# An antibody Fv against an EthD family reductase

A histidine sat among alanines and arginines on a mostly helical face of the target, an EthD family reductase from Actinomycetes. This face was the site addressed by an antibody Fv, which was altered by one or two swaps per round, always starting from the working design, the best one so far. All structures were predicted, and every outcome came from comparing computed interface scores, with nothing measured.

Target sequence: MGCKVVVCYGHPEDPEAFEAHYRSIHMPLARRVPGLSDYTWGKCRALDGGSPAYHSIASLCFPDAETMHAGLASAEMREAGRDVRNFATGGVTMFTLEEESVQEQVGEV

Starting design: VH: QITLKESGPTLVKPTQTLTLTCSFSGFSEFSKFFDFGWIRQPPGKALEWLALIDFRDNKYHTTSLKTRLTISKDTSKNQVVLTMTNMDPVDTATYYCARVNLYLDLFGRVIDIWGQGTTVTVSS VL: ELVLTQPPSVSAAPGQKVTISCSGSSSNDDDYDVSWYQQLPGTAPKLLIYDNSKRLSGIPDRFSGSKSGTSATLGITGLQTGDEADYYCGTFDHDENVYVFGGGTELTVL

Predicted starting complex, target first:
Amino acid sequence: MGCKVVVCYGHPEDPEAFEAHYRSIHMPLARRVPGLSDYTWGKCRALDGGSPAYHSIASLCFPDAETMHAGLASAEMREAGRDVRNFATGGVTMFTLEEESVQEQVGEV
Amino acid sequence: QITLKESGPTLVKPTQTLTLTCSFSGFSEFSKFFDFGWIRQPPGKALEWLALIDFRDNKYHTTSLKTRLTISKDTSKNQVVLTMTNMDPVDTATYYCARVNLYLDLFGRVIDIWGQGTTVTVSS
Amino acid sequence: ELVLTQPPSVSAAPGQKVTISCSGSSSNDDDYDVSWYQQLPGTAPKLLIYDNSKRLSGIPDRFSGSKSGTSATLGITGLQTGDEADYYCGTFDHDENVYVFGGGTELTVL
């Protein structure tokens, strides 16, 4: 169970340029955020084969809320955040969440 | 709903030490992950930032008043305290406590909740 | 050290539009986000706009914000007599870990 910063990217004007910059420049910057327990990114696909609501989603994972807030306050996070302007032409939506394991709750019975 | 309220003396004499307490109510678990600060405003003048205490208890003071200011936090009492030494008539102002939010602008800090303010007069 | 400069006053008639500027002191340093605060007479300031252009929930869309380089602007359309207030821009200085306010702008609605 942990905390996440979720980053949803809108559909960019040039998906190939987005992915090239994201992989080569942005991912290395975002990996430097202190306290990460995991960092994932993936392109979205709609279940009906159509256009999904977002192009891609990143998750910055932290072991607890204190570590997540320290990461959010870091100079490394600010640097990564400023780089978003260089590739995210379809916009960015960001939010946090605390995960609860449903399997652990079910297994408790 | 979270609210902030300043308390302390409304009149102090020159050279005395001012101690102001900010009490917050409507406490939630997220309150311990916010920063808090103090601002003052002399009558008819602009807002002036004084000090910050972050959620990890790091403290920062405006450079011009650094030697006169102390800020502290007691989360068990829902309080933030400002102490200002060697008060002078030019320090007459309304003093505000404030909550500083990391969630609204993840690349910066935003003052999202202000206290009502308390007016402190420094007079002989 | 970052300094934010605002005009001391602006005025316009009810129903009109006004803009309030906020200029940063460093021409090559635009790496900051601006917030706007409204202070009605005799009251504490309140947040209107953050992240240069995002309205706080409950703020009418006739309030708008923008930033280009070191120049930020608060726009108010459809002016009402209740908009008569002091307006402050502000930003957090990450190098010094302190908040910085502009000098404030007094809006008069004639």
């Amino acid at each position: 169970m942990g905390c996440k910063v979720v980053v949803c990217y809108g559909h960019p004007e040039d998906p190939e340029a987005f992915e090239a910059h994201y992989r080569s420049i942005h991912m290395p910057l975002a990996r430097r955020v202190p306290g990460l327990s995991d960092y994932t990114w993936g392109k979205c696909r709609a279940l009906d084969g159509g256009s999904p609501a977002y192009h891609s989603i990143a998750s910055l994972c932290f072991p607890d809320a204190e570590t997540m807030h320290a990461g959010l306050a870091s100079a490394e996070m600010r640097e990564a955040g400023r780089d978003v302007r260089n590739f995210a032409t379809g916009g960015v939506t960001m939010f946090t969440l605390e995960e609860e394991s449903v399997q652990e709750q079910v297994g408790e019975v | 709903q979270i609210t902030l309220k300043e308390s302390g003396p409304t009149l102090v004499k020159p050279t005395q030490t001012l101690t102001l307490t900010c009490s917050f109510s409507g406490f939630s678990e997220f309150s311990k992950f916010f920063d808090f600060g103090w601002i003052r405003q002399p009558p008819g003048k602009a807002l002036e930032w004084l000090a910050l205490i972050d959620f990890r208890d790091n403290k920062y003071h405006t450079t011009s008043l650094k030697t006169r200011l102390t800020i502290s936090k007691d989360t068990s009492k829902n309080q933030v305290v400002l102490t200002m030494t060697n008060m002078d008539p030019v320090d007459t102002a309304t003093y505000y406590c404030a909550r500083v939010n990391l969630y609204l602008d993840l690349f910066g800090r935003v003052i999202d909740i202000w206290g009502q303010g308390t007016t402190v007069t420094v007079s002989s | 050290e970052l300094v934010l400069t605002q005009p001391p006053s602006v005025s316009a008639a009810p129903g009109q539009k006004v803009t309030i500027s906020c200029s940063g002191s460093s021409s090559n340093d635009d790496d900051y986000d601006v917030s706007w605060y409204q202070q009605l007479p005799g009251t504490a300031p309140k947040l209107l706009i953050y992240d240069n252009s995002k309205r706080l929930s409950g703020i009418p869309d006739r309030f708008s914000g923008s930033k280009s380089g070191t120049s930020a602007t608060l726009g108010i359309t459809g002016l009402q007599t209740g908009d008569e207030a002091d307006y402050y821009c502000g930003t957090f200085d990450h190098d010094e870990n302190v908040y910085v306010f502009g000098g404030g702008t007094e809006l008069t609605v004639l």

Residues are numbered sequentially along each chain, without an antibody numbering scheme.

In the starting model, heavy-chain F33, F55 and Y103 gathered around the histidine, target H69. Heavy-chain L106 lay against target M94, and heavy-chain F107 against target G81. Light-chain D31 and H94 met target R82 and R78, respectively.

## Round 1: light-chain D31E

Light-chain D31E, in CDR-L1, left the ranking essentially unchanged. The aspartate had rested against target R82 and formed a salt bridge with it, whereas the longer glutamate only grazed it. New contacts elsewhere, including a salt bridge from light-chain D51 to target R85, may have offset that loss. The aspartate was kept.

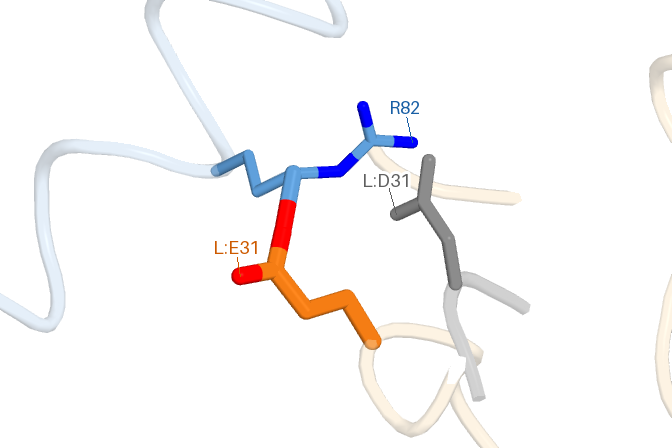
Light-chain D31E beside target R82, with the old side chain in gray, the new one in orange and the target's residues in blue. Only one of the repeated predictions is pictured each time, with dashes for its possible hydrogen bonds; the text counts only contacts that most of the models share.

## Round 2: heavy-chain L106I

With heavy-chain L106I, in CDR-H3, the design ranked about level. Both isomers lay against target M94, and heavy-chain F107 picked up a contact with target R85. The methionine seemed to accept either shape of hydrophobic partner, and the working design retained leucine.

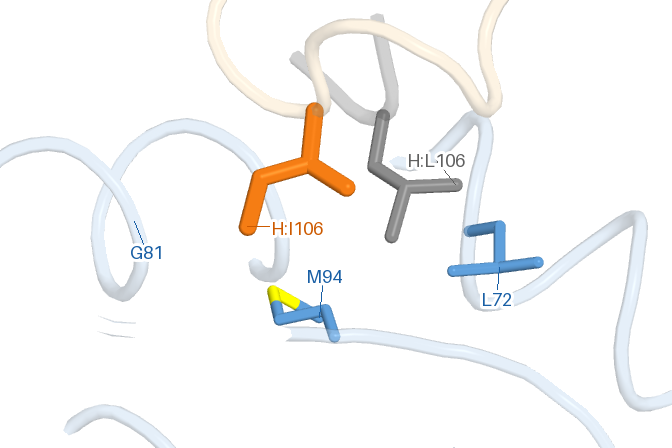
Heavy-chain L106I with target L72, G81 and M94.

## Round 3: heavy-chain F33G + F55L

Heavy-chain F33G + F55L was predicted to bind more weakly. F33, in CDR-H1, had covered target A65, E66 and H69, while F55, in CDR-H2, also leaned on H69. The variant could not be placed reliably on the target, so its contacts were unknown. Stripping aromatic rings from around the histidine was a plausible cause, though neither swap could be blamed alone. Both were dropped.

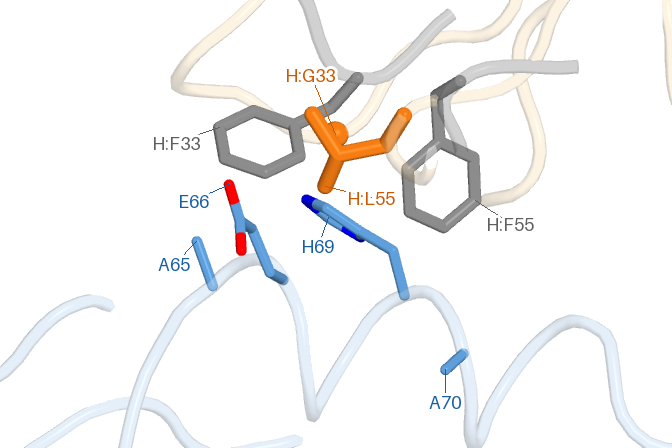
Heavy-chain F33G + F55L with target A65, E66, H69 and A70.

## Round 4: heavy-chain F55G + F107R

Heavy-chain F55G + F107R ranked lower and was set aside. The phenylalanines had touched target H69 and G81, respectively, and the model gave no trustworthy arrangement without them. Glycine offered the histidine no side chain, and an arginine in CDR-H3 might have been repelled by the target arginines near G81. Either could have contributed.

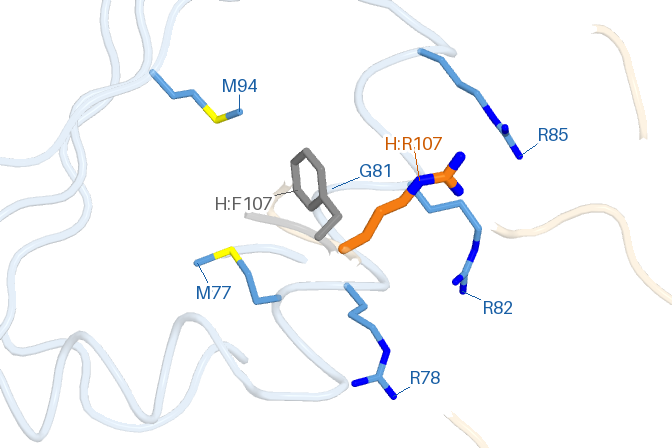
Heavy-chain F107R with target M77, R78, G81, R82, R85 and M94.

## Round 5: light-chain H94Y

The modelled interface improved with light-chain H94Y, in CDR-L3. Histidine had both touched target R78 and hydrogen-bonded to it. Tyrosine kept the contact without the bond, and heavy-chain F55 now reached target A73 as well. A broader ring may have suited the arginine's long side chain and flat charged end in this setting. The swap entered the working design.

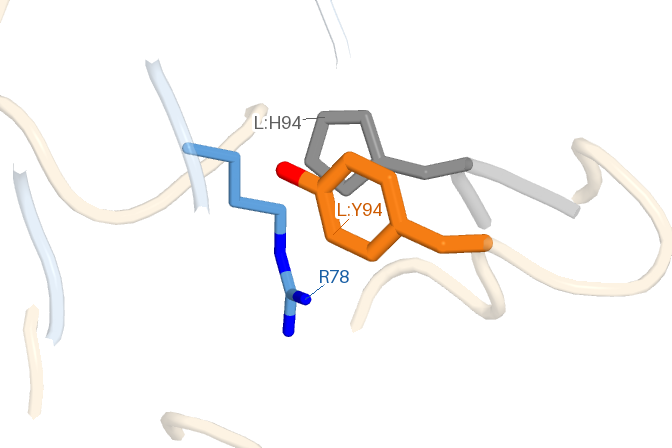
Light-chain H94Y beside target R78.

## Round 6: heavy-chain F33I + F107Y

Heavy-chain F33I + F107Y made a far poorer predicted binder. Isoleucine preserved the contacts with target A65, E66 and H69 and added a backbone hydrogen bond to H69. Tyrosine extended the contact at target G81 to R82 and R85. However, the Fv shifted on the target, and heavy-chain L102 lost target L72. The added contacts may have come at the expense of the overall fit, and neither swap was kept.

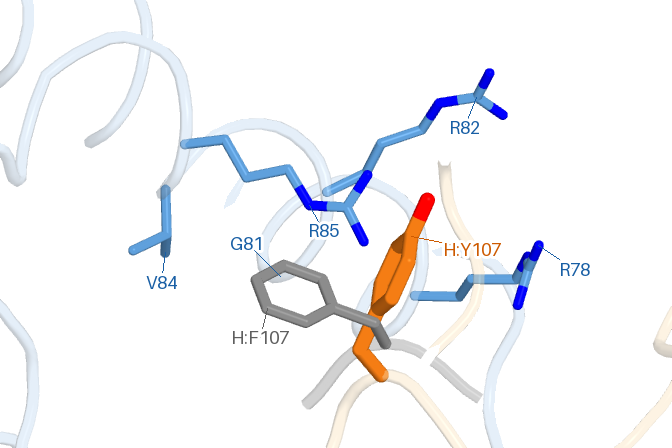
Heavy-chain F107Y with target R78, G81, R82, V84 and R85.

## Round 7: heavy-chain F33Y + G108W

Heavy-chain F33Y + G108W was predicted to bind more tightly. In CDR-H3, glycine had made no lasting contact, whereas tryptophan lay against target R78 and R82. Y33 stayed on target E66 and H69 but left A65. Heavy-chain L102 and Y103 also lost their packing against target L72 and H69, respectively.

A large indole ring is a good partner for arginine, offering both nonpolar surface and cation–π attraction. That made W108 a tempting explanation, but the swaps were not tested apart. Both were carried forward.

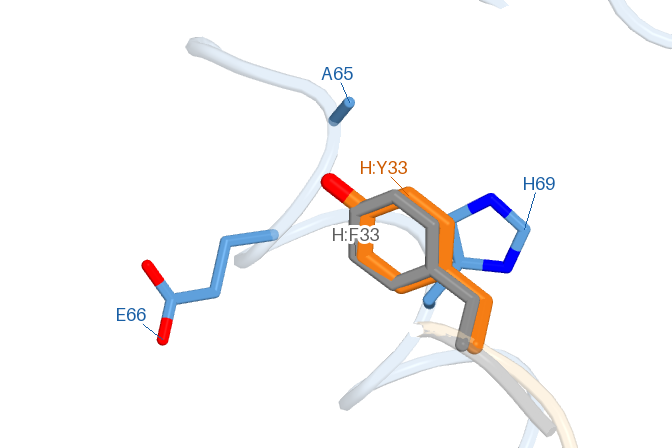
Heavy-chain F33Y with target A65, E66 and H69.

## Round 8: heavy-chain F107V + light-chain Y94Q

The modelled interface deteriorated sharply under heavy-chain F107V + light-chain Y94Q. In the working design, F107 by now nestled among target L72, M77, R78 and M94, but valine reached only G81. Glutamine remained against target R78, while heavy-chain F55 lost target A73. Withdrawing a large ring from a mostly hydrophobic patch probably hurt, although the glutamine may have shared the cost. The pair was discarded.

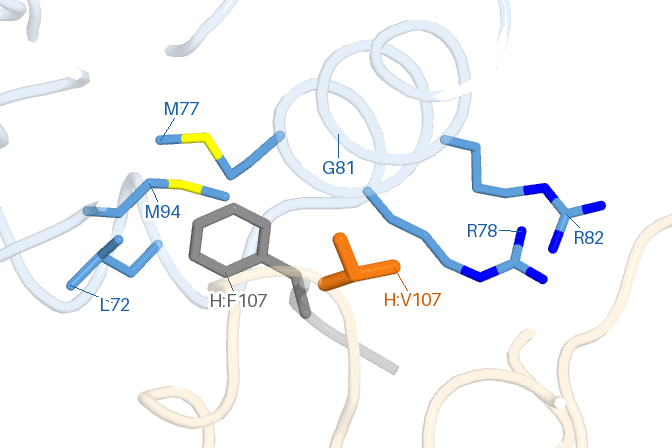
Heavy-chain F107V with target L72, M77, R78, G81, R82 and M94.

## Round 9: light-chain Y94H

Light-chain Y94H, a return to the original residue, was about equal by the score. Either ring rested on target R78, and with histidine, heavy-chain R109 came close to that like-charged residue. Tyrosine's earlier advantage did not reappear, perhaps because heavy-chain W108 now also covered R78. The value of a swap could apparently depend on its neighbours. Y94 stayed.

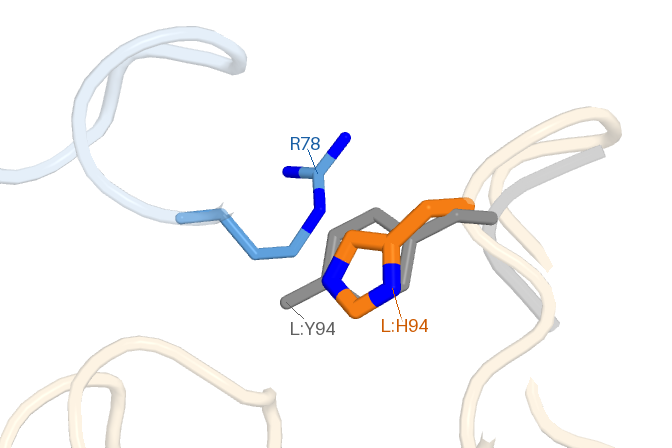
Light-chain Y94H beside target R78.

## Round 10: heavy-chain Y103Q

Heavy-chain Y103Q, in CDR-H3, was inferior by the score. Tyrosine had hydrogen-bonded to target H69 while lying against L72, whereas glutamine merely brushed H69. Although glutamine can form hydrogen bonds, it presumably lacked the reach and rigid nonpolar surface to do both jobs. The tyrosine was retained.

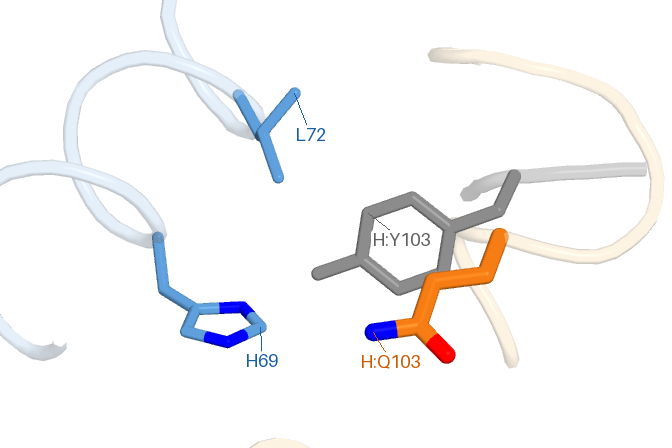
Heavy-chain Y103Q with target H69 and L72.

## Round 11: light-chain Y94M

Light-chain Y94M ranked lower and was not adopted. Methionine touched target R78 just as tyrosine had, so the contacts did not explain the drop. Taken with the histidine and glutamine variants, the result suggested that a flat ring served here better than a flexible chain.

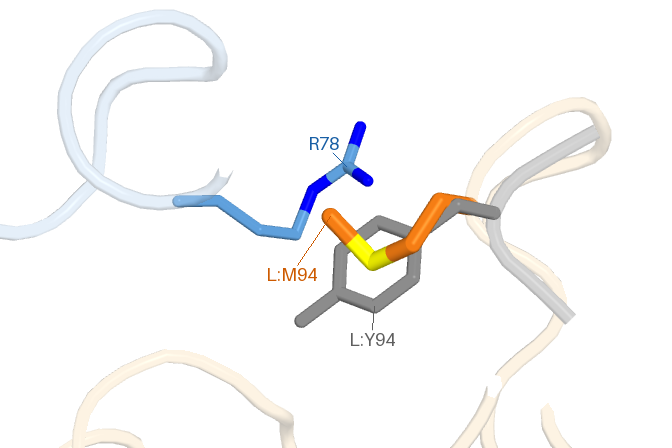
Light-chain Y94M beside target R78.

## Round 12: light-chain D51Y

A better predicted binder came from light-chain D51Y, in CDR-L2. Aspartate had hardly reached target R85, but tyrosine settled against it, and heavy-chain L106 gained a contact with target G81. An acid might look like the natural partner for arginine, yet a ring in close contact appeared to be worth more than an opposite charge at the edge of its reach. Y51 joined the working design.

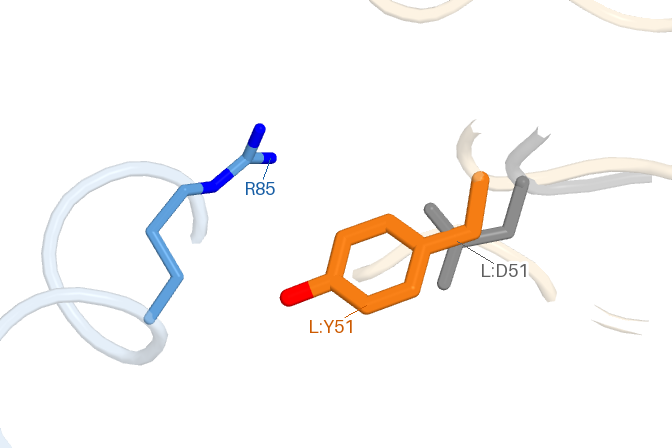
Light-chain D51Y beside target R85.

## Round 13: heavy-chain Y33K + L102Y

Heavy-chain Y33K + L102Y was predicted to bind much more weakly. Y33 had by this stage been hydrogen-bonding to target E66 as well as touching H69. Lysine kept only the H69 contact, with no salt bridge to the glutamate despite its charge. Position 102 met target A73 as either residue, and light-chain D31 lost its packing against target R82. The missing ring and hydrogen bond at 33, or the extra bulk at 102, could have been responsible. Both swaps were rejected.

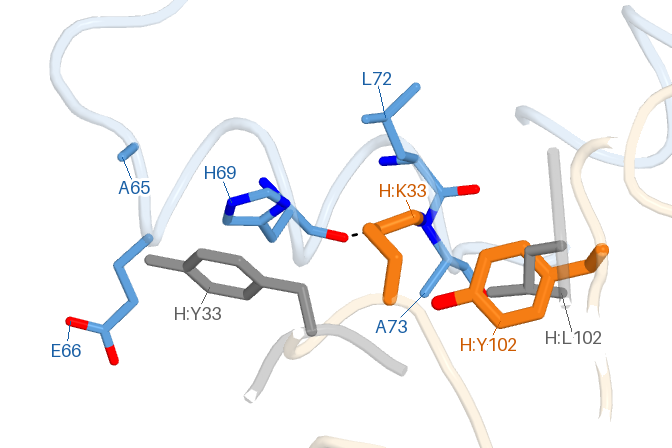
Heavy-chain Y33K + L102Y with target A65, E66, H69, L72 and A73.

## Round 14: heavy-chain L106G

With heavy-chain L106G, the design ranked far lower. Leucine had spanned target G81, V84 and M94, while glycine was left with a faint contact to M94. The Fv moved, and although heavy-chain Y103 regained its packing against target H69, heavy-chain F55 lost A73 and light-chain D31 no longer lay against R82. Since isoleucine had been tolerated earlier, hydrophobic bulk seemed to be the requirement, though glycine may also have loosened the loop. Leucine remained.

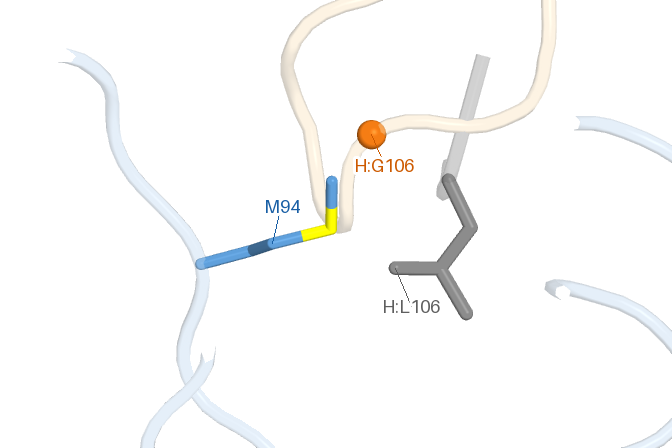
Heavy-chain L106G near target M94, with the old binder laid onto the new pose.

## Round 15: heavy-chain K32Y + W108Y

Heavy-chain K32Y + W108Y gave a poorer predicted binder and was dropped. Position 32, in CDR-H1, had no consistent target contact before or after. Y108 still met target R78 and R82, so the contacts offered no clear cause. The smaller ring may have covered the arginines less fully, but an indirect effect of K32Y could not be excluded.

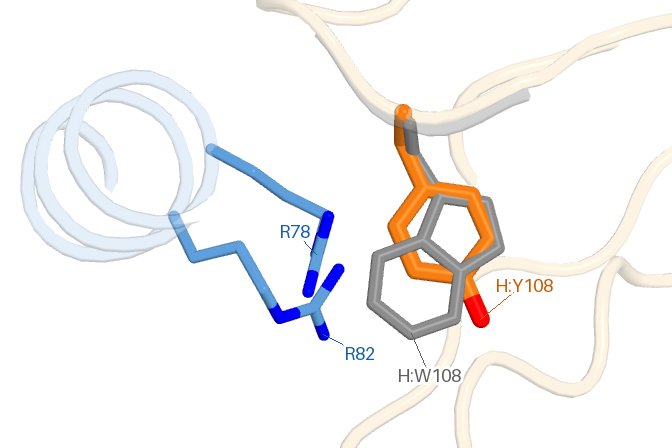
Heavy-chain W108Y with target R78 and R82.

## Round 16: light-chain D33K

Light-chain D33K, in CDR-L1, caused the modelled interface to deteriorate. Aspartate had formed salt bridges with target R82 and R85, and lysine put a positive charge beside both. Heavy-chain W108 lost R82, light-chain Y51 lost R85, and heavy-chain R109 drew near target R78. Renewed packing of heavy-chain L102 and Y103 against target L72 and H69 did not compensate. Trading attraction for repulsion was the likely cause, and D33 was kept.

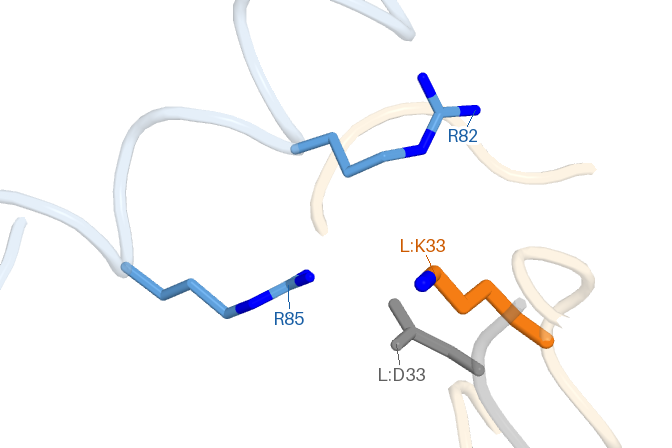
Light-chain D33K with target R82 and R85.

## The final design: heavy-chain F33Y + G108W and light-chain D51Y + H94Y

The best design overall was the one reached in round 12, carrying heavy-chain F33Y + G108W and light-chain D51Y + H94Y. It ranked far higher than the start, and its interface was predicted with confidence.

Final design: VH: QITLKESGPTLVKPTQTLTLTCSFSGFSEFSKYFDFGWIRQPPGKALEWLALIDFRDNKYHTTSLKTRLTISKDTSKNQVVLTMTNMDPVDTATYYCARVNLYLDLFWRVIDIWGQGTTVTVSS VL: ELVLTQPPSVSAAPGQKVTISCSGSSSNDDDYDVSWYQQLPGTAPKLLIYYNSKRLSGIPDRFSGSKSGTSATLGITGLQTGDEADYYCGTFDYDENVYVFGGGTELTVL

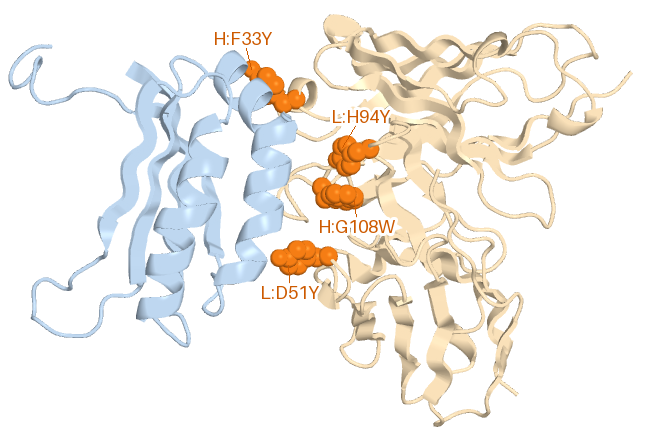
The whole final complex, with the target in pale blue, the binder in pale orange and the side chains that differ from the start as orange spheres.

## What this target wants from a binder

Along target R78, R82 and R85, the predictions favored aromatic rings supported by well-placed acids. Light-chain Y94 met R78, heavy-chain W108 spanned R78 and R82, and light-chain Y51 covered R85, while light-chain D31 and D33 supplied salt bridges. Histidine did about as well as tyrosine at light-chain 94 once the heavy-chain swaps were present.

On the nonpolar patch formed by target L72, M77, G81, V84 and M94, they favored substantial hydrophobic side chains: leucine or isoleucine at heavy-chain 106, and apparently phenylalanine at 107, which was only ever replaced alongside another swap.

Around target H69, the preferred arrangement was an aromatic cluster of heavy-chain Y33, F55 and Y103, with Y33 hydrogen-bonded to target E66 and Y103 to the histidine itself. Of these, only Y103 was tested alone. Heavy-chain R56 and L102 bordered the cluster at target A70 and A73.

The predictions argued against positive charge facing the arginines, glycine in place of the hydrophobic side chain at heavy-chain 106, and small or flexible replacements for the interface rings. Extra contacts counted for little when the Fv shifted to make them.